# Refining a nanobody against a DUF5629 protein

The target is a DUF5629 domain-containing protein from Gammaproteobacteria.

Target sequence: MSSETPLLIDELETADMLIIDDLHAWQFALNEALLDDADAAAEANQPFASEDILLTIDLVDGRTRRQWQFSYNQIMEAQRQPDGESWLLEGPHRLRCLSAIGGEDEDE

Starting nanobody, numbered sequentially along its chain: QLQLVESGGGLVQPGGSLRLSCEASGFISSIDLTGWYRQAPGKQRELVAFIRRGGGTYYADSVKGRFTISRDNAKNTVYLQMNSLRPEDTAIYYCAARVVLRGLTYPYWGKGTPVTVSS

Predicted structure:
Amino acid sequence: MSSETPLLIDELETADMLIIDDLHAWQFALNEALLDDADAAAEANQPFASEDILLTIDLVDGRTRRQWQFSYNQIMEAQRQPDGESWLLEGPHRLRCLSAIGGEDEDE
Amino acid sequence: QLQLVESGGGLVQPGGSLRLSCEASGFISSIDLTGWYRQAPGKQRELVAFIRRGGGTYYADSVKGRFTISRDNAKNTVYLQMNSLRPEDTAIYYCAARVVLRGLTYPYWGKGTPVTVSS
Repeated sequence: MSSETPLLIDELETADMLIIDDLHAWQFALNEALLDDADAAAEANQPFASEDILLTIDLVDGRTRRQWQFSYNQIMEAQRQPDGESWLLEGPHRLRCLSAIGGEDEDE
Repeated sequence: QLQLVESGGGLVQPGGSLRLSCEASGFISSIDLTGWYRQAPGKQRELVAFIRRGGGTYYADSVKGRFTISRDNAKNTVYLQMNSLRPEDTAIYYCAARVVLRGLTYPYWGKGTPVTVSS
């Protein structure tokens, strides 16, 4: 179970769009330095935990800016919901990751 | 400035087909993702499909196998081919695009085109 259990962090690394609390968020960023630290710990066969912010989500709604931030630990502790598509995070917040299938980046 | 203009909506019988068009002008080279949303009266707006600049596609479960999103780069137009239409597909359909400028992303929305599926 655990070796094949999906993790939110893996879905985030390939996501094209996020839906948070039923709001479509077109802009989000992952902390690449923190991901590098986690990768380094994994290569050293060491556990990794951090309260540093891993995911920042931004939404501009007219003149109002909304921002959500989640630490590495919060992302790793996210609970996959019975619908098999969404995740429950502390707050509480519900998050979905949407990813395109197929195609190639041939215009780069 | 980016502008998105939808067309192709109308009245159609169940089982019929429509093709929606979303023509883009302005910052078209900066679009990395274009999609279709719909909103029925009294309901929340929902994502229908999107297409990346590289051609990858996403479809909501409710439309998989019936709708096809595609792009014609020569015309700067994204299409939504809607087949086997059902009354529950009745909605205003909105085109939306994500623009990347100087490392920042911005959503742009069209004004919408109405689709009615009824006998």

Every structure and effect described here is computed by a predictive model rather than measured.

## Candidate 1

Problem: Would you keep the binder's CDR3 replacement A96I or drop it?

Solution: Keep it; predicted binding improves. Like alanine, isoleucine rests against target W26, and its greater bulk probably fills the space better. Binder Y37 gains hydrogen bonds to target H24 and W26, and binder L33 reaches target D16, though binder T105 and P107 lose some packing. A96I enters the parent sequence.

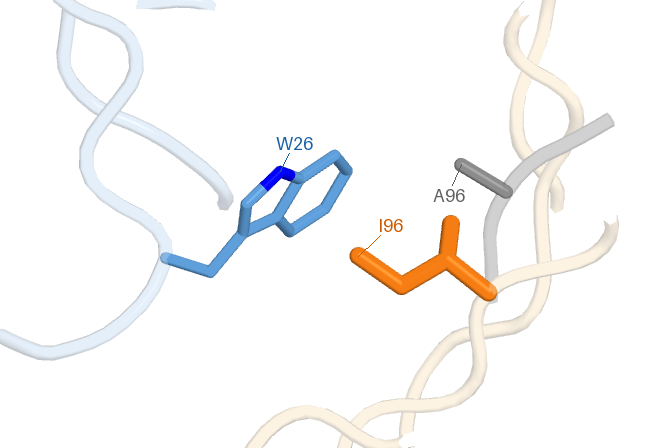
A96I beside target W26, with the old side chain gray, the new one orange and the target blue. In every panel, a dashed line is a polar contact in that particular model; only those that persist from model to model count as bonds in the text.

## Candidate 2

Problem: Is R98G, in CDR3, an improvement or a regression over the parent sequence?

Solution: A large predicted regression. Arginine lies against target W26 and hydrogen-bonds to the target backbone at D16 and W26. Glycine only grazes W26, and new contacts elsewhere evidently cannot compensate.

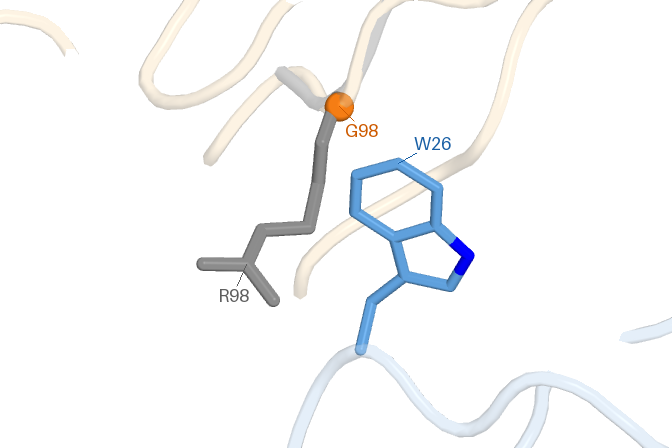
R98G near target W26, with the old binder laid onto the new pose.

## Candidate 3

Problem: Make a call on Y106L in CDR3: keep, cut, or indifferent?

Solution: Indifferent; predicted binding is flat. Tyrosine only brushes target Q27 and leucine finds no lasting contact, so little seems at stake. As with every tie here, the parent sequence stands.

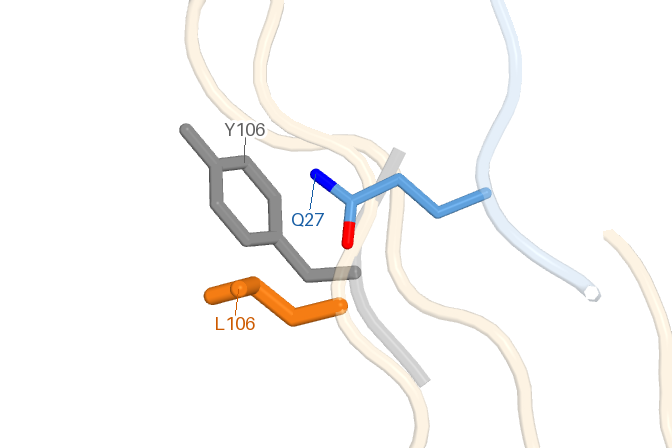
Y106L near target Q27.

## Candidate 4

Problem: Would you keep or drop L33Y+F50I, spanning CDR1 and CDR2?

Solution: Drop it; predicted binding suffers badly. Both original residues touch target D16 and W26, and binder F50 also meets target L98 and A100. The candidate cannot be placed reliably on the target, and neither replacement can be blamed alone.

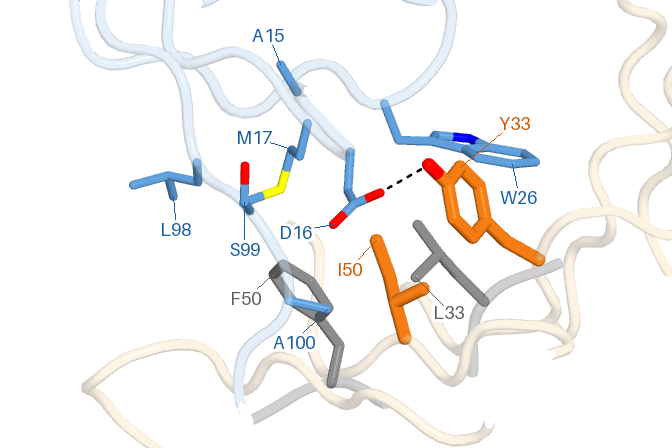
L33Y+F50I with target D16, W26, L98 and A100.

## Candidate 5

Problem: Does F50G improve on the parent sequence or set it back?

Solution: It is a large predicted setback. Glycine removes the ring that bridges target D16, W26, L98 and A100, and the modelled placement becomes uncertain. That ring appears to anchor the interface.

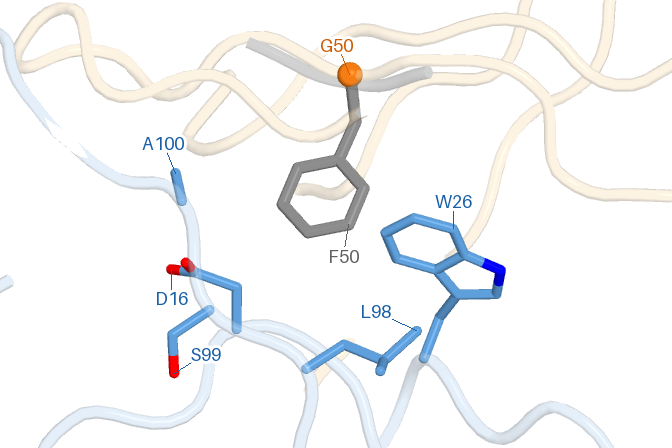
F50G laid onto the parent's pose, with target D16, W26, L98 and A100.

## Candidate 6

Problem: What is your call on G56K in CDR2: keep, cut, or indifferent?

Solution: Cut; predicted binding worsens. Glycine skims the target loop from A100 to G103, whereas lysine contacts target A100 and forms a salt bridge with target D105. Losses elsewhere may outweigh this, including binder G54's backbone hydrogen bond to target E104 and binder F50's contact with target L98.

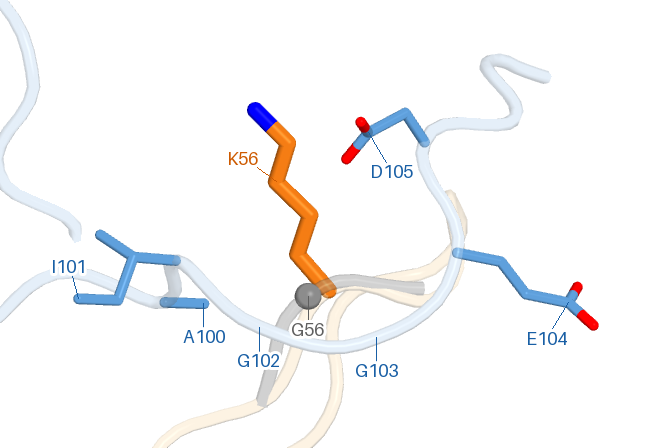
G56K along target residues A100 to D105.

## Candidate 7

Problem: Should T105V, in CDR3, be kept or dropped?

Solution: Either way; predicted binding doesn't shift. Valine, similar in shape but nonpolar, trades a backbone hydrogen bond with target Q27 for packing against it, apparently an even exchange.

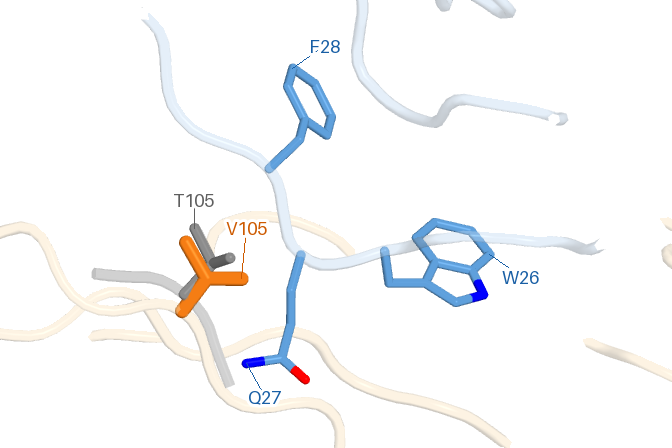
T105V beside target W26, Q27 and F28.

## Candidate 8

Problem: Is T57S+Y106W, in CDR2 and CDR3, an improvement or a regression?

Solution: Neither; it is predicted to perform on par. Serine preserves threonine's backbone-to-backbone hydrogen bond with target I101, while tryptophan, like tyrosine, hardly reaches target Q27.

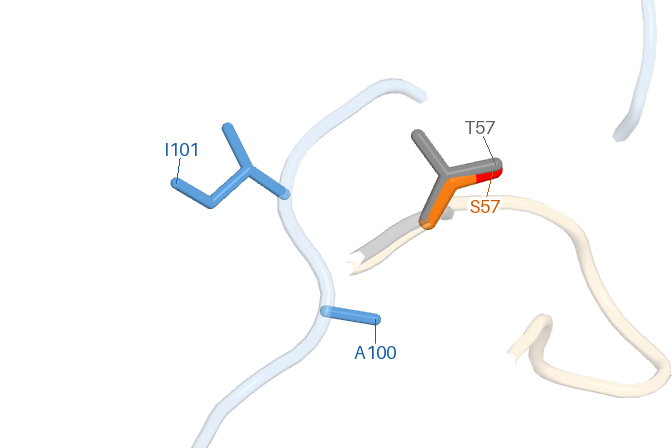
T57S beside target A100 and I101.

## Candidate 9

Problem: Keep, cut, or indifferent: where does T57A fall?

Solution: Indifferent; computed binding holds level. The hydrogen bond to target I101 uses only main-chain atoms, which probably explains why alanine serves as well as threonine.

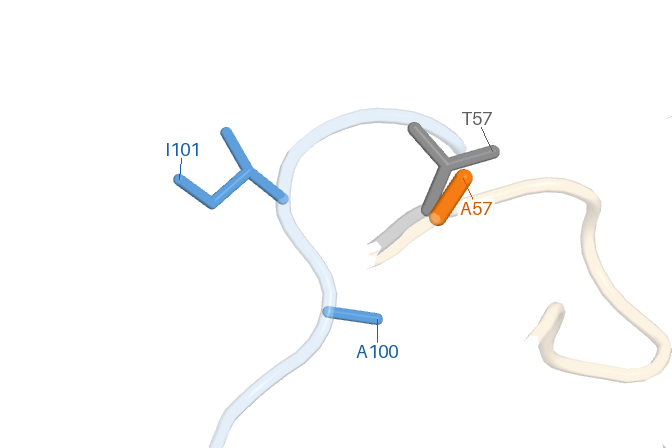
T57A beside target A100 and I101.

## Candidate 10

Problem: Would you keep G56F or drop it?

Solution: Drop it; binding is expected to suffer. The ring lies against target A100, I101 and G102, which glycine only skims, but binder F50 and R52 lose their packing with target L98 and D16, respectively. As with lysine, bulk here seems to disturb neighbouring contacts.

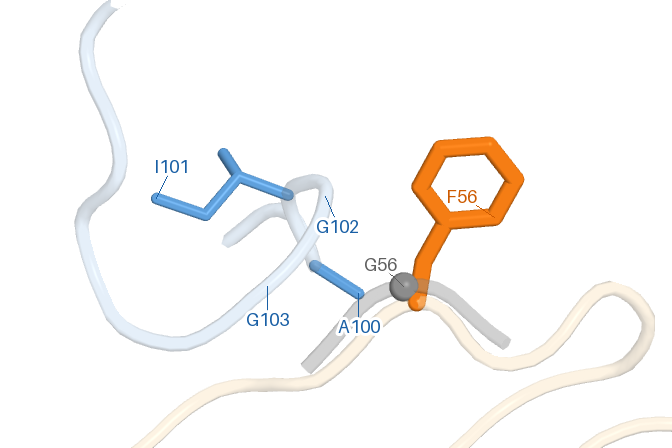
G56F along target residues A100 to G103.

## Candidate 11

Problem: Is the CDR2 pair F50H+R52Y an advance or a regression?

Solution: A severe predicted regression, with no dependable bound arrangement. Histidine is more polar than phenylalanine, and tyrosine cannot reproduce arginine's salt bridge to target D16. Either change, or both, could be responsible.

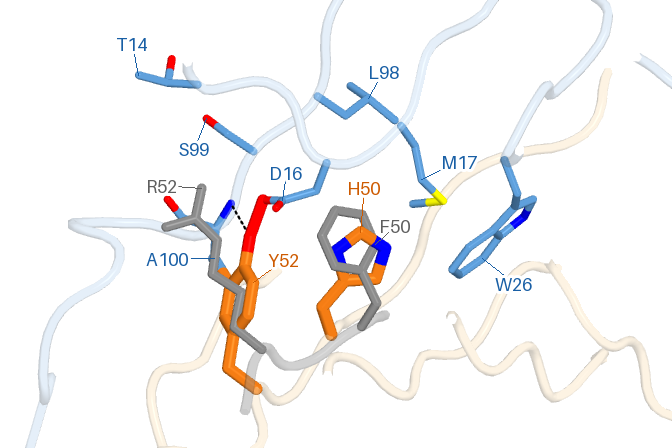
F50H+R52Y with target D16, W26, L98 and A100.

## Candidate 12

Problem: Make a call on F50M: keep, cut, or indifferent?

Solution: Cut; modelled binding worsens. Methionine touches target M17 instead of D16, W26, L98 and A100, and binder R52 stops packing against target D16. A flexible hydrophobic chain seems a poor substitute for the flat ring.

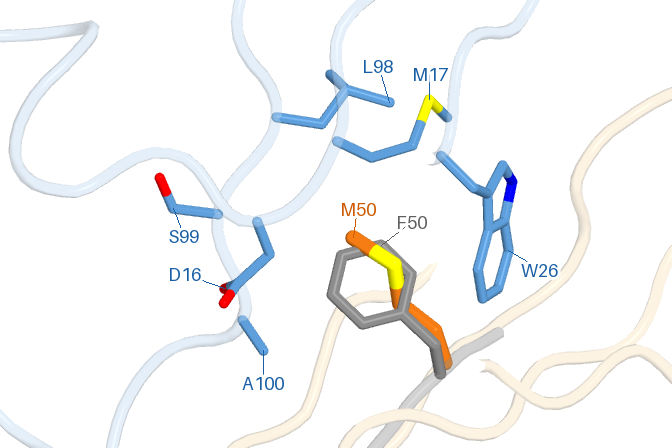
F50M with target D16, M17, W26, L98 and A100.

## Candidate 13

Problem: Would you keep or drop Y58L in CDR2?

Solution: Drop it; predicted binding suffers. Leucine retains tyrosine's contact with target L98 and adds target S99, so the contacts alone don't explain the decline.

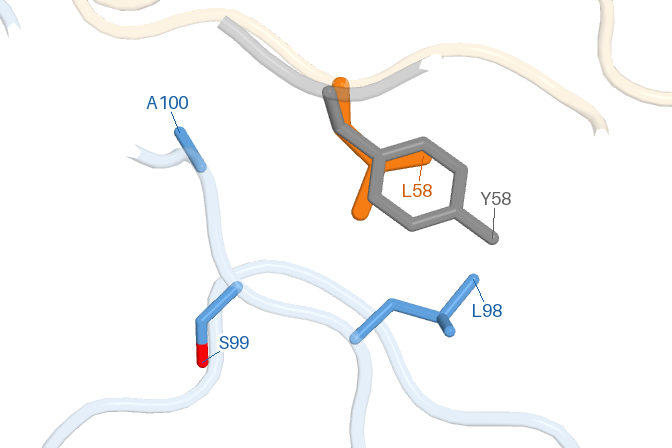
Y58L beside target L98, S99 and A100.

## Candidate 14

Problem: Is Y58F an improvement or a regression over the parent sequence?

Solution: Neither; predicted binding is comparable. Phenylalanine meets target L98 as tyrosine does. Alongside the leucine result, this suggests that the aromatic ring matters and the hydroxyl is dispensable.

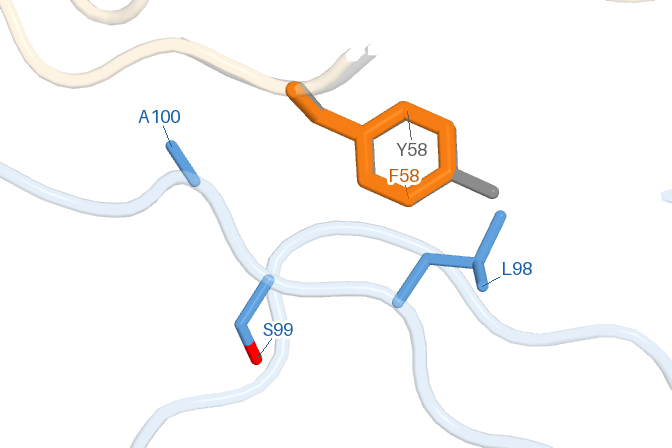
Y58F beside target L98, S99 and A100.

## Candidate 15

Problem: What is your call on the CDR2 pair G54N+Y58W: keep, cut, or indifferent?

Solution: Keep; predicted binding improves. Asparagine retains glycine's main-chain hydrogen bond with target E104, adds hydrogen bonding to that residue's backbone, and nestles against target G103, E104 and E106. Tryptophan maintains an aromatic face on target L98. The credit cannot be divided, and both join the parent sequence.

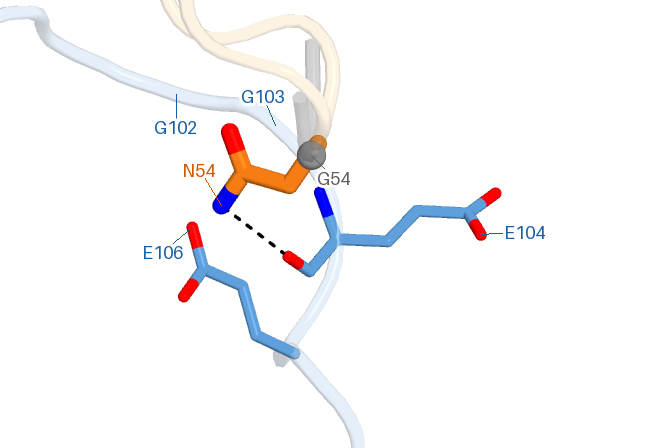
G54N beside target G102, G103, E104 and E106.

## Candidate 16

Problem: Should N54S be kept or dropped?

Solution: Either way; computed binding hardly moves. Serine holds only the main-chain bond to target E104, so asparagine's extra contacts look unnecessary. This hints that Y58W drives the preceding gain, though it is never tested alone.

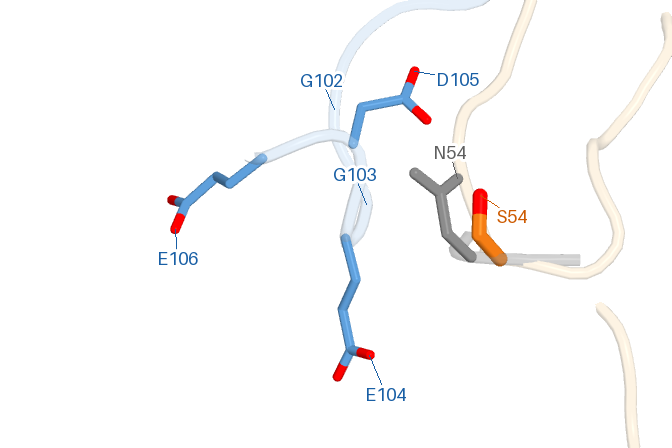
N54S along target residues G102 to E106.

## Candidate 17

Problem: Is P107I, in CDR3, an improvement or a regression?

Solution: A predicted improvement. In the parent sequence, proline scarcely reaches target Q27. Isoleucine presses against both target W26 and Q27, and binder T105 regains its packing with that glutamine. Fuller nonpolar cover around the tryptophan plausibly helps. P107I is carried forward.

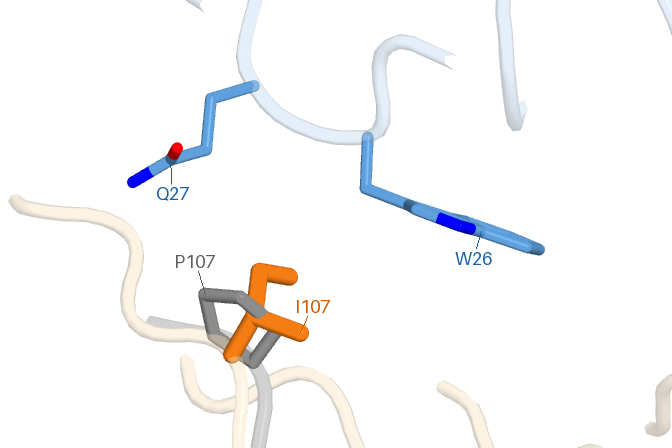
P107I beside target W26 and Q27.

## Candidate 18

Problem: Keep, cut, or indifferent: where does T57F+I96L fall?

Solution: Indifferent; predicted binding is flat. Phenylalanine keeps the backbone bond to target I101 and also leans on that residue, while leucine takes over isoleucine's contact with target W26. Both seem tolerated, although opposing effects could cancel.

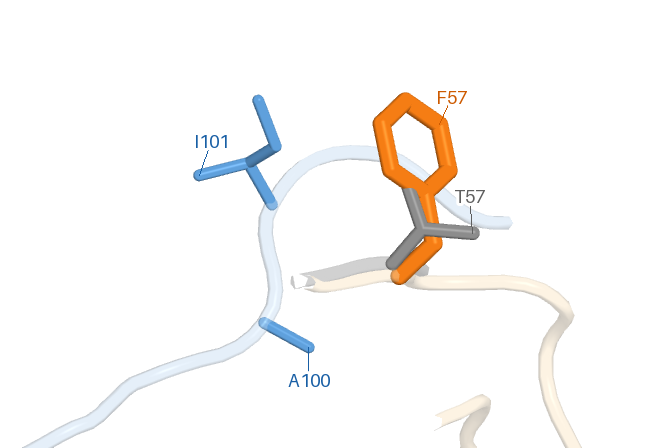
T57F beside target A100 and I101.

## Candidate 19

Problem: Would you keep T105I or drop it?

Solution: Either way; predicted binding doesn't shift. Isoleucine preserves threonine's backbone hydrogen bond and packing with target Q27. Binder W58 picks up target S99, while binder I107 loses target Q27.

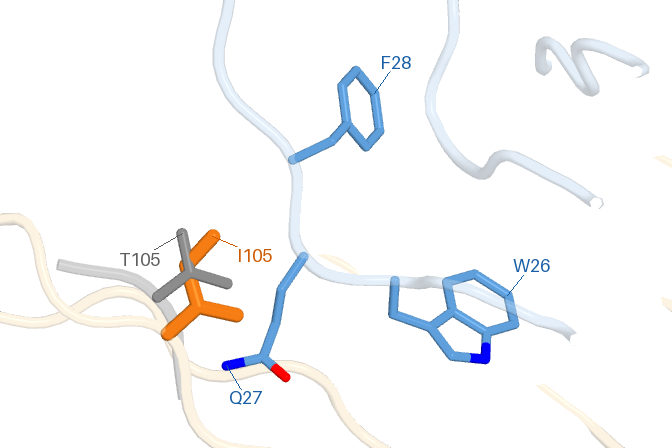
T105I beside target W26, Q27 and F28.

## What this target wants from a binder

The best design is candidate 17, carrying G54N+Y58W+A96I+P107I. It has a confidently modelled interface and is predicted to bind far better than the starting nanobody.

Final sequence: QLQLVESGGGLVQPGGSLRLSCEASGFISSIDLTGWYRQAPGKQRELVAFIRRNGGTWYADSVKGRFTISRDNAKNTVYLQMNSLRPEDTAIYYCIARVVLRGLTYIYWGKGTPVTVSS

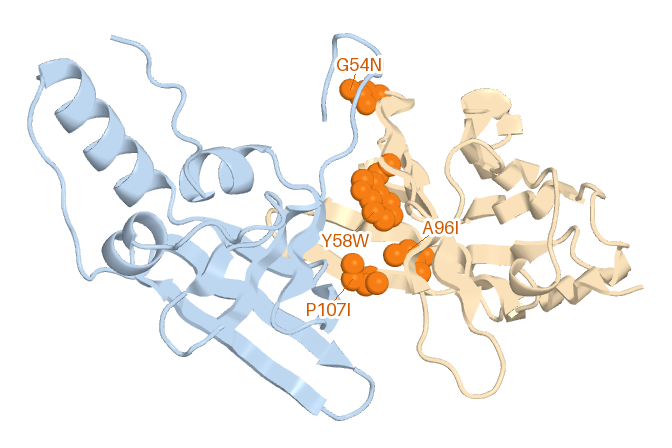
The whole final complex, with the target pale blue, the binder pale orange and side chains that differ from the start as orange spheres.

The predictions favor surrounding target W26 with branched hydrophobic side chains, such as isoleucine at binder positions 96 and 107, while retaining binder R98 and its hydrogen bonds to the target backbone. They also favor phenylalanine at binder position 50 and an aromatic residue at 58 against target L98. Binder L33, Y37 and the salt-bridging R52 complete the contacts around target D16 and W26, though none is tested alone.

Along the target loop from I101 to E104, binder positions 54 and 57 pair through the backbone and accept different side chains. Binder positions 105 and 106 are also tolerant. The predictions argue against replacing binder F50, stripping away R98's side chain, putting leucine at 58 or adding bulk at G56, even when that bulk makes new contacts.